The target was an endonuclease from Hyphomicrobiales.

Target sequence: MKGFRIVERRFKTKCGEIDLIARRGNLVLIVEVKARSTLAEAMTAVCRTSERRIEATADIWLAQQKDRSLLCMRFDLIAILPWCWPHHIPAFFEPYK

Starting minibinder sequence: SLAEILKEIFFAIIDQGTAKSAAERRRARREVVRLSREFIRAAAGDGDPAGRRRALQAIRPTFDAVEEMFGFEHVSDAQFDRFERDVMREVQ

This is the structural model for those sequences.
């Protein structure tokens, strides 16, 4: 993730909330941050319903960008666990088209 | 929970690194210190100096991860030592 700039924190809409949005050039990371005791719990904390809400919220953010036609989005997870390095899981799920 | 305090620390470190003014940066740093004290108190009981040191060391990976993920300036050993002193001053 080196070189990504954070552009939004806790971006909220009627469709849902995104924890972080970061970008580097035309690549946009839509990031969910889960705080759990284990990695398995953090990974299962994002269900298909949550994925749809995240995608809908990201589409609203994208519509607000002047350069939206150039942007590509990737949906990532960051798992915050006690006693461990945080885990960054790139492309945690594939967006619904 | 300990994980949720670490999540708050994660975001407070981001607030510090994205601050647009010295005042914002100072507020964010105060929050990082406050949350770090909360984490240590939750992770280690009174009279457990070894446990408190372990808890403090468990925060360093969160600083390093934010630096690596978002390209923030590296926190030197001297800067982290100052942070440690600030945090531990009131944890006892």

All structures and outcomes described here were computed predictions, not measurements.

The first step, Phe70Tyr in the binder's third helix, gave a predicted loss. Both rings lay against target Ile6 and Leu20, but tyrosine exchanged target Met1 for Ala22. Its hydroxyl may have been poorly accommodated among these nonpolar side chains. The starting design remained the baseline.

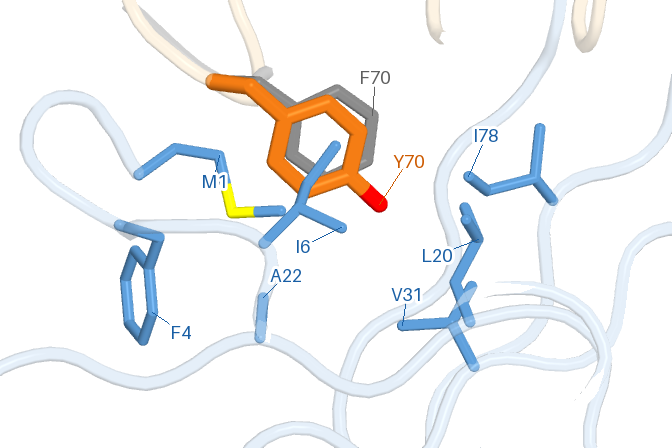
Phe70Tyr near target Ile6, Leu20 and Ala22, with the old side chain gray, the new one orange and target residues blue. Each close-up shows one of several predicted models, with close polar atoms joined by dashes; some don't hold up in repeat predictions, and the text doesn't count them.

Ile14Leu, Arg54Phe, Ala58Phe and Met69Tyr came together, and their predicted effect was negative. Tyr69 added a hydrogen bond to the backbone of target Pro86, but Leu14 no longer reached target Arg9. Phe58 met target Trp83 as alanine had, while Phe54 found no stable partner. No single replacement could be blamed, and all were dropped.

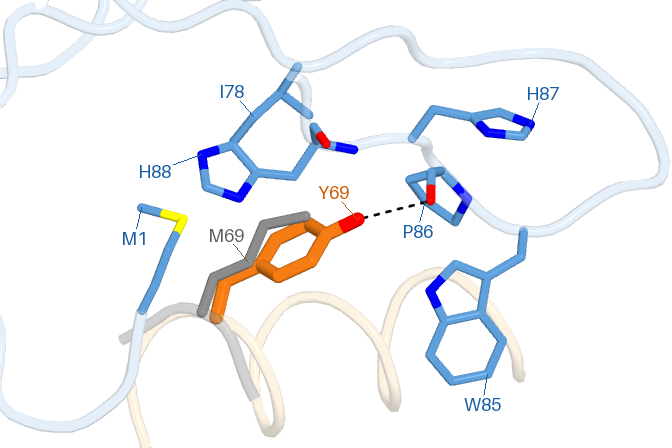
Met69Tyr among target Met1, Ile78, Pro86 and His88.

Pro61Glu, in the third helix, was predicted to be advantageous and entered the baseline. Glutamate rested against target Trp85 just as proline had. Elsewhere, binder Lys7, Phe11 and Phe39 picked up target Ile80, Arg9 and Trp83, respectively, while binder Phe10 lost target Leu20. Proline cannot donate a helical hydrogen bond, so removing it may have let the helices settle more favorably.

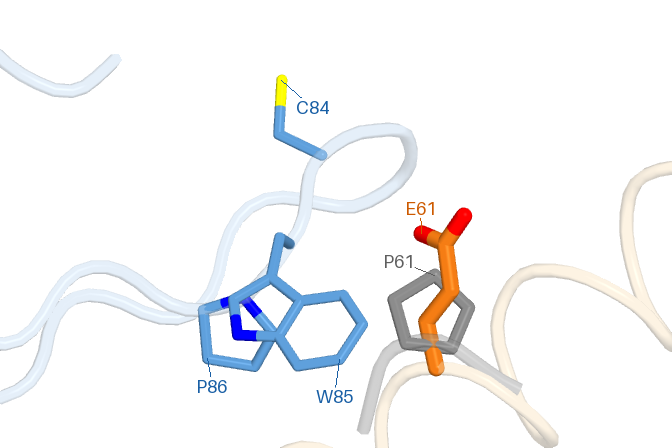
Pro61Glu beside target Cys84, Trp85 and Pro86.

Lys7Arg, in the first helix, was predicted to be tolerated, with essentially no change, and was not kept. Arginine preserved the hydrogen bond to the backbone of target Val33 and formed a salt bridge with target Asp19, but gave up target Ile80. The new charge pair may simply have offset the lost nonpolar contact.

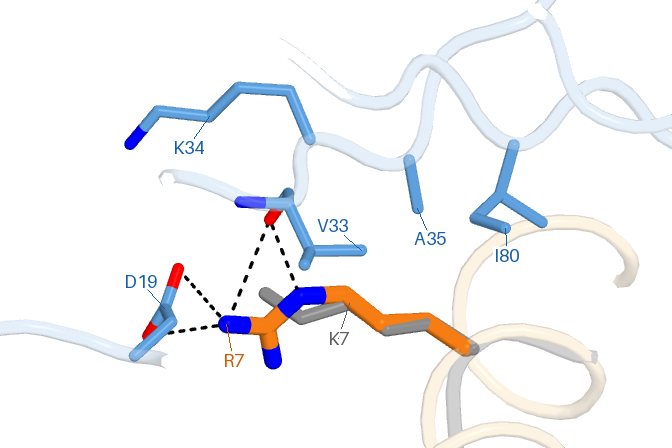
Lys7Arg near target Asp19, Val33 and Ile80.

Ala43Glu, in the second helix, was expected to hurt and was discarded. Either side chain touched target Trp83, but with glutamate, binder Leu2 lost that tryptophan and binder Leu6 lost target Pro82. A longer, charged residue probably disturbed a hydrophobic cluster where alanine fitted.

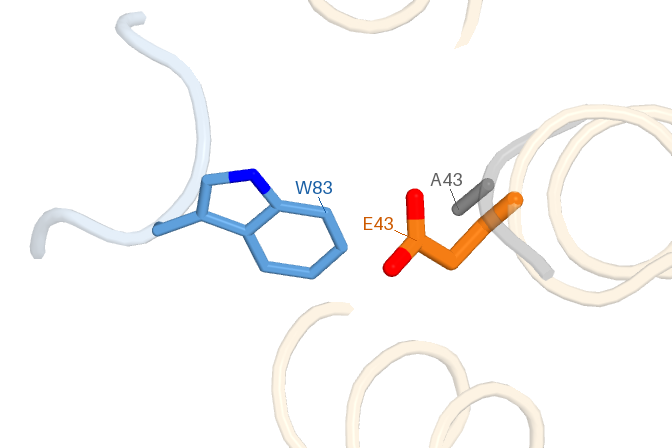
Ala43Glu beside target Trp83.

Ala55Phe, in the third helix, brought a large predicted loss. Neither residue did more than graze target Trp83, yet binder Leu2, Glu4 and Lys7 lost their respective contacts with target Trp83, Ala35 and Ile80. The bulky ring may have displaced the first helix without adding useful interface. Alanine stayed.

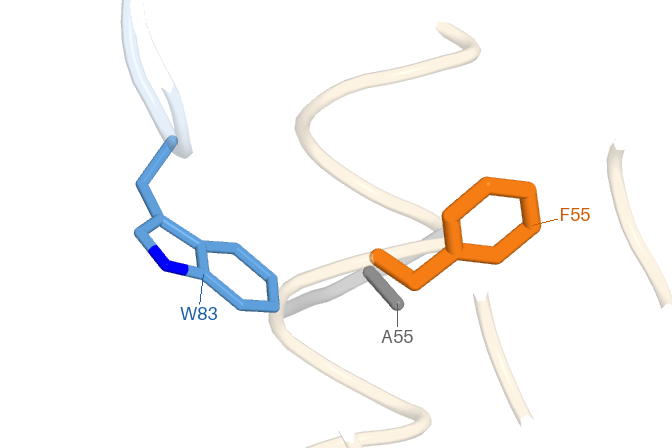
Ala55Phe near target Trp83.

The next step combined Ala3Trp, Lys7Phe, Ile14Tyr and Glu68Trp, and was predicted to be severely damaging. In the baseline, the three first-helix residues had lain against target side chains including Ala35, Val33 and Leu20. The variant could not be placed reliably on the target, so crowding by the added rings was only a guess. The set was dropped.

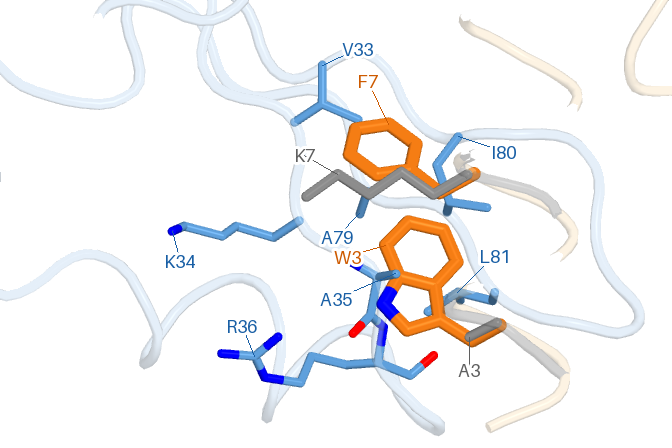
Lys7Phe and Ala3Trp, laid onto the earlier design's pose, near target Val33, Ala35 and Arg36.

For Asp15Ser, Phe39Leu, Ala65Ile and Glu68Asp together, the predicted effect was strongly negative. Ser15 reduced the salt bridge with target Arg9 to a hydrogen bond, Leu39 fell away from target Trp83, and Ile65 traded target Trp85 for His88. Asp68 only brushed the start of the target chain. Reduced contact with both tryptophans plausibly contributed, and the baseline stood.

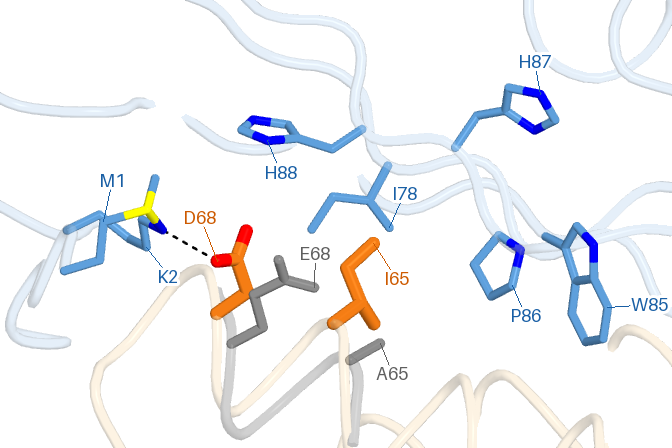
Ala65Ile and Glu68Asp near target Lys2, Trp85, Pro86 and His88.

Ile14Arg, in the first helix, was expected to hurt badly and was rejected. Arginine made hydrogen bonds to the backbones of target Arg9 and Asp19, but both it and binder Phe11 lost target Leu20. It also brought a positive charge close to target Arg10. The polar bonds apparently could not repay the repulsion and the lost hydrophobic cover.

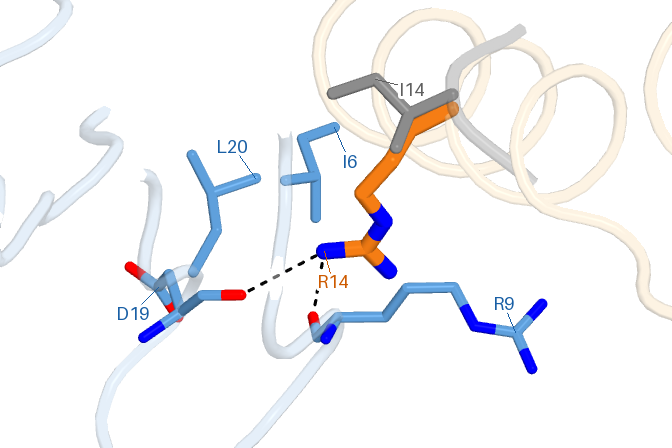
Ile14Arg among target Ile6, Arg9, Asp19 and Leu20.

Lys7Arg, Phe10Tyr, Asp64Glu and Glu68Asp together gave a predicted gain, and all four joined the baseline. Arg7 paired with target Asp19, Tyr10 still covered target Val33, Ile78 and Ile80, and Glu64 stayed on target Trp85. Where Glu68 had made only glancing contact, the backbone of Asp68 hydrogen-bonded to the backbones of target Lys2 and Gly3. Binder Met69 also gained target Phe4 and His88. Since Lys7Arg alone had been neutral and the others were not isolated, the credit belonged to the combination.

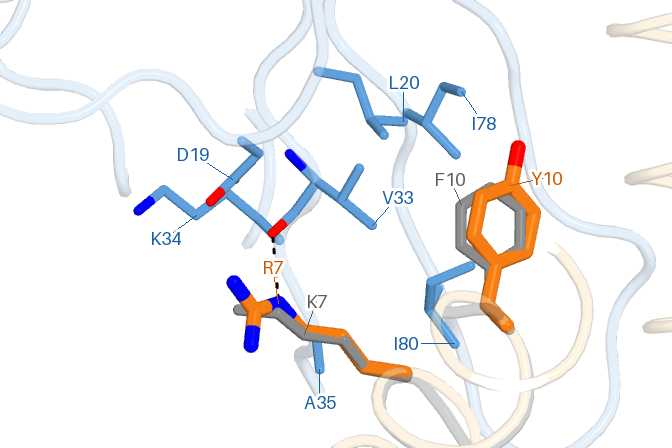
Lys7Arg and Phe10Tyr near target Asp19, Val33, Ile78 and Ile80.

Arg7Phe was predicted to be damaging. The ring retained contact with target Val33 and Ala35, but could form neither the salt bridge to Asp19 nor the hydrogen bond to the Val33 backbone. This position seemed to need a polar tip as well as a nonpolar stem, and arginine remained.

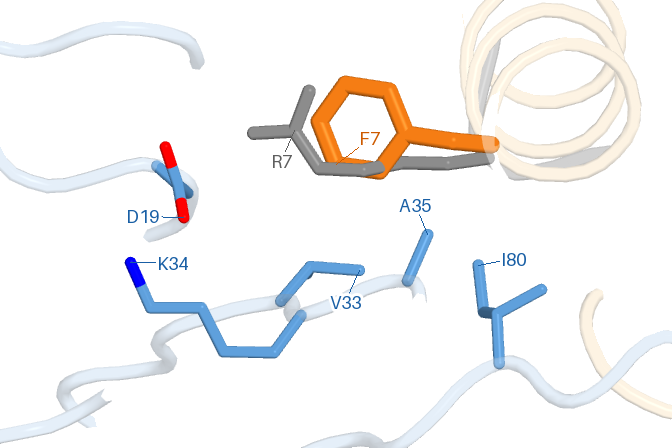
Arg7Phe near target Asp19, Val33 and Ala35.

With Asp15Tyr, in the first helix, the predicted effect was about neutral, leaving the baseline unchanged. Tyrosine leaned against target Arg9 instead of pairing with its charge. Meanwhile, binder Glu24 formed a salt bridge and binder Thr18 a hydrogen bond with that arginine, which may have compensated.

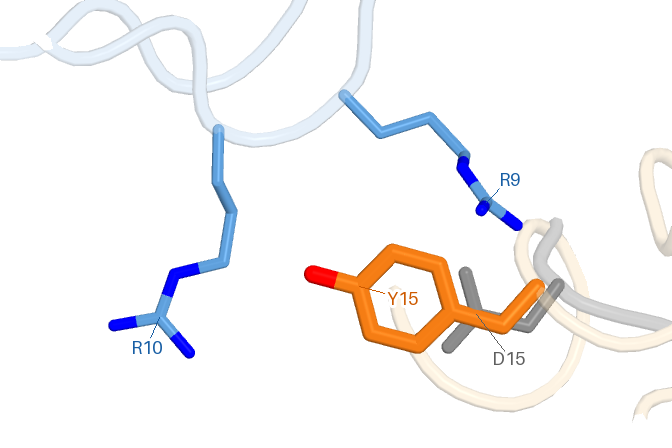
Asp15Tyr beside target Arg9 and Arg10.

Phe70Val produced a large predicted loss and was not adopted. Phenylalanine had spanned target Phe4, Ile6, Leu20 and Ala22, whereas valine reached only Ile6. Taken with the earlier tyrosine result, this suggested that the patch favored a side chain both large and fully nonpolar.

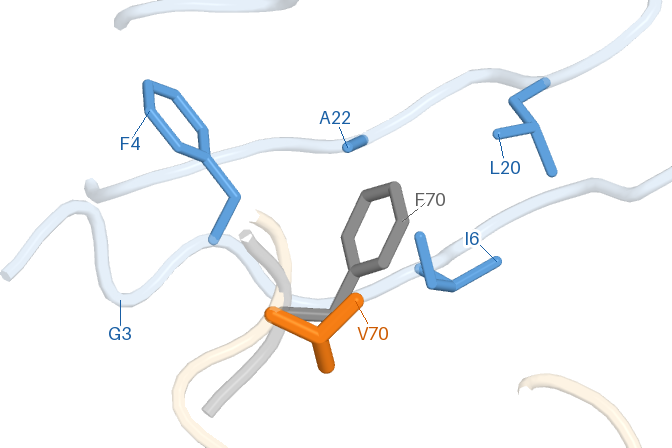
Phe70Val near target Phe4, Ile6, Leu20 and Ala22.

At the neighboring position, Met69Phe was expected to hurt. The ring kept methionine's contacts and added target Lys2 and Leu29. However, binder Phe70 lost target Leu20, binder Tyr10 lost target Val33, and binder Asp68 lost its backbone bond to target Gly3. The rigid ring seemed to gain contacts at its neighbors' expense, so methionine stayed.

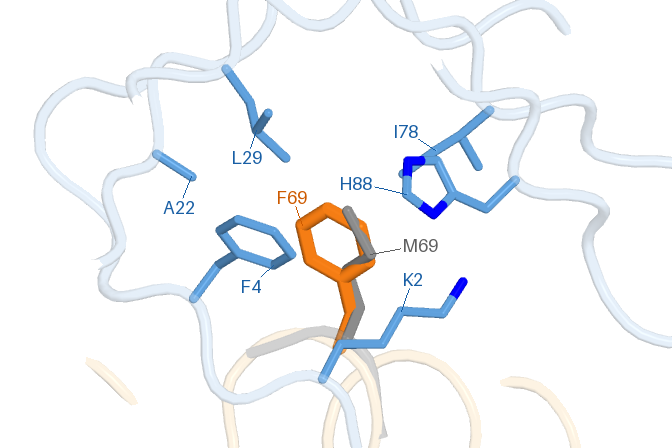
Met69Phe among target Lys2, Phe4, Leu29, Ile78 and His88.

Arg7Lys, Glu61Pro, Glu64Asp and Asp68Glu restored four starting residues, with a negative predicted effect. The salt bridge to target Asp19 disappeared, as did the backbone bonds from position 68 to target Lys2 and Gly3. Binder Phe39 and Arg54 also left target Trp83. Tyr10 alone thus did not sustain the earlier gains, and the reversions were dropped.

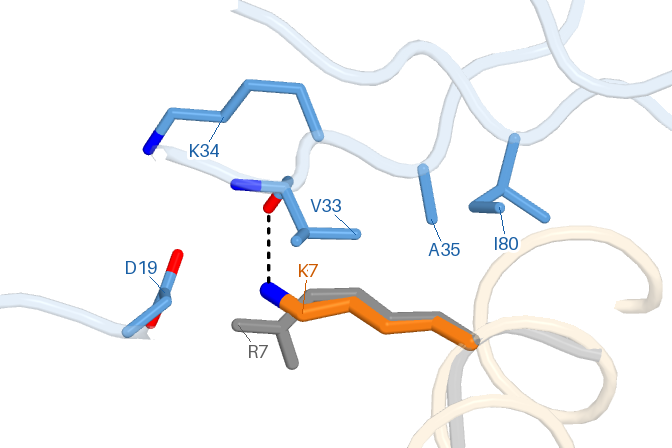
Arg7Lys near target Asp19, Val33 and Ala35.

Met69Ile led to a predicted loss and was set aside. Isoleucine still met target Ile78 and His88, but lost the side-chain contact with target Phe4, and the backbone bonds to target Lys2 and Gly3 vanished. Methionine's flexible, unbranched chain may have accommodated this backbone pairing better than either a branch or a ring.

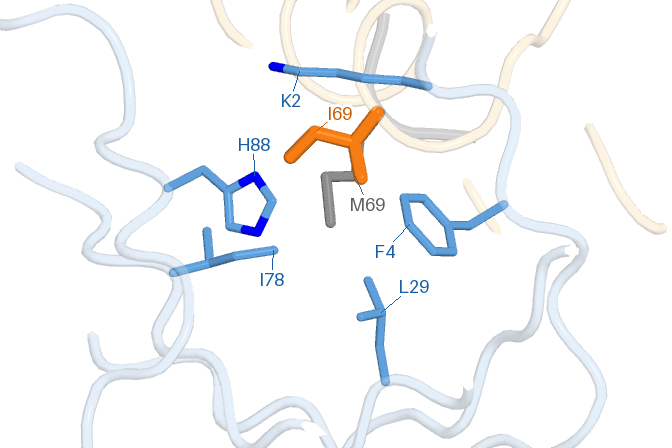
Met69Ile near target Phe4, Ile78 and His88.

Leu2Ser, Arg7Lys, Arg54Gly and Glu61Gln were jointly predicted to be highly damaging. Ser2 and Gly54 no longer lay against target Trp83, and Lys7 lacked the salt bridge to target Asp19, although Gln61 kept target Trp85. Uncovering Trp83 and putting glycine in a helix were both plausible costs, but could not be separated. None was retained.

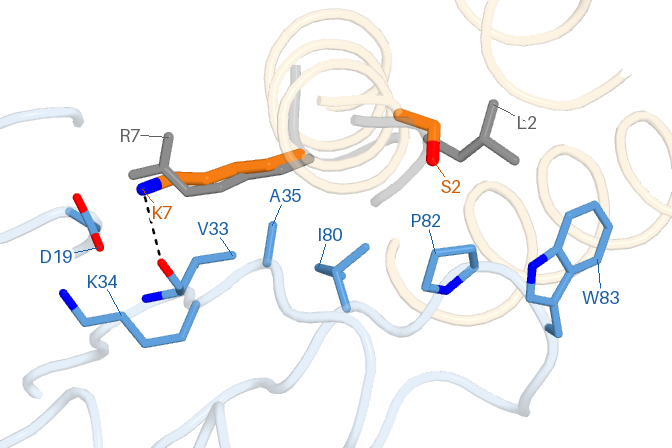
Arg7Lys and Leu2Ser near target Asp19, Val33, Pro82 and Trp83.

Ile14Trp, Asp15Glu, Phe39Trp and Gly71Ile were together expected to hurt, and the baseline held. Trp14 additionally reached target Arg9 and Val33, Glu15 kept the salt bridge, Trp39 stayed on target Trp83, and Ile71, in a loop, made a backbone bond with target Phe4. Yet binder Phe11 lost target Arg9 and Leu20, and binder Leu2 lost target Trp83. The added bulk may have displaced contacts that already fitted.

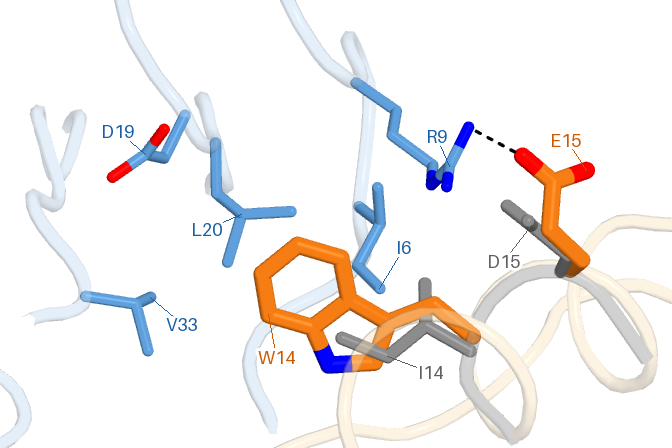
Ile14Trp and Asp15Glu near target Ile6, Arg9, Leu20 and Val33.

The best design carried Lys7Arg, Phe10Tyr, Pro61Glu, Asp64Glu and Glu68Asp. It showed a large predicted gain over the start, with a confidently modelled interface.

Final sequence: SLAEILREIYFAIIDQGTAKSAAERRRARREVVRLSREFIRAAAGDGDPAGRRRALQAIRETFEAVEDMFGFEHVSDAQFDRFERDVMREVQ

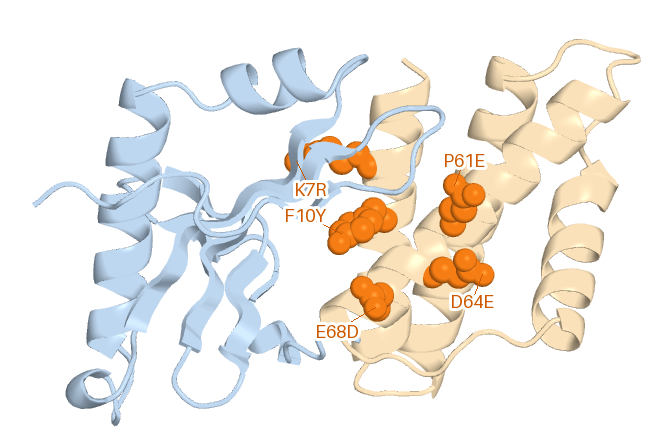
The whole final complex, with the target pale blue, the binder pale orange and side chains that differ from the start as orange spheres.

Overall, the predictions favored a binder that covered the target's hydrophobic strands with aromatic residues at positions 10 and 11, isoleucine at 14, flexible methionine at 69 and phenylalanine at 70. Around that core, binder Arg7 engaged target Asp19 and the Val33 backbone, an acidic residue paired with target Arg9, and the backbone of binder residues 68 and 69 bonded to the start of the target chain. Binder Leu2, Phe39, Arg54 and a small Ala43 surrounded target Trp83, while glutamate was preferred to proline at binder position 61, beside target Trp85. The predictions disfavored positive charge at binder position 14, negative charge at 43, bulk at 55, a purely nonpolar ring at 7, and a smaller or more polar residue at 70. Larger side chains that added contacts while displacing established ones were repeatedly disfavored as well.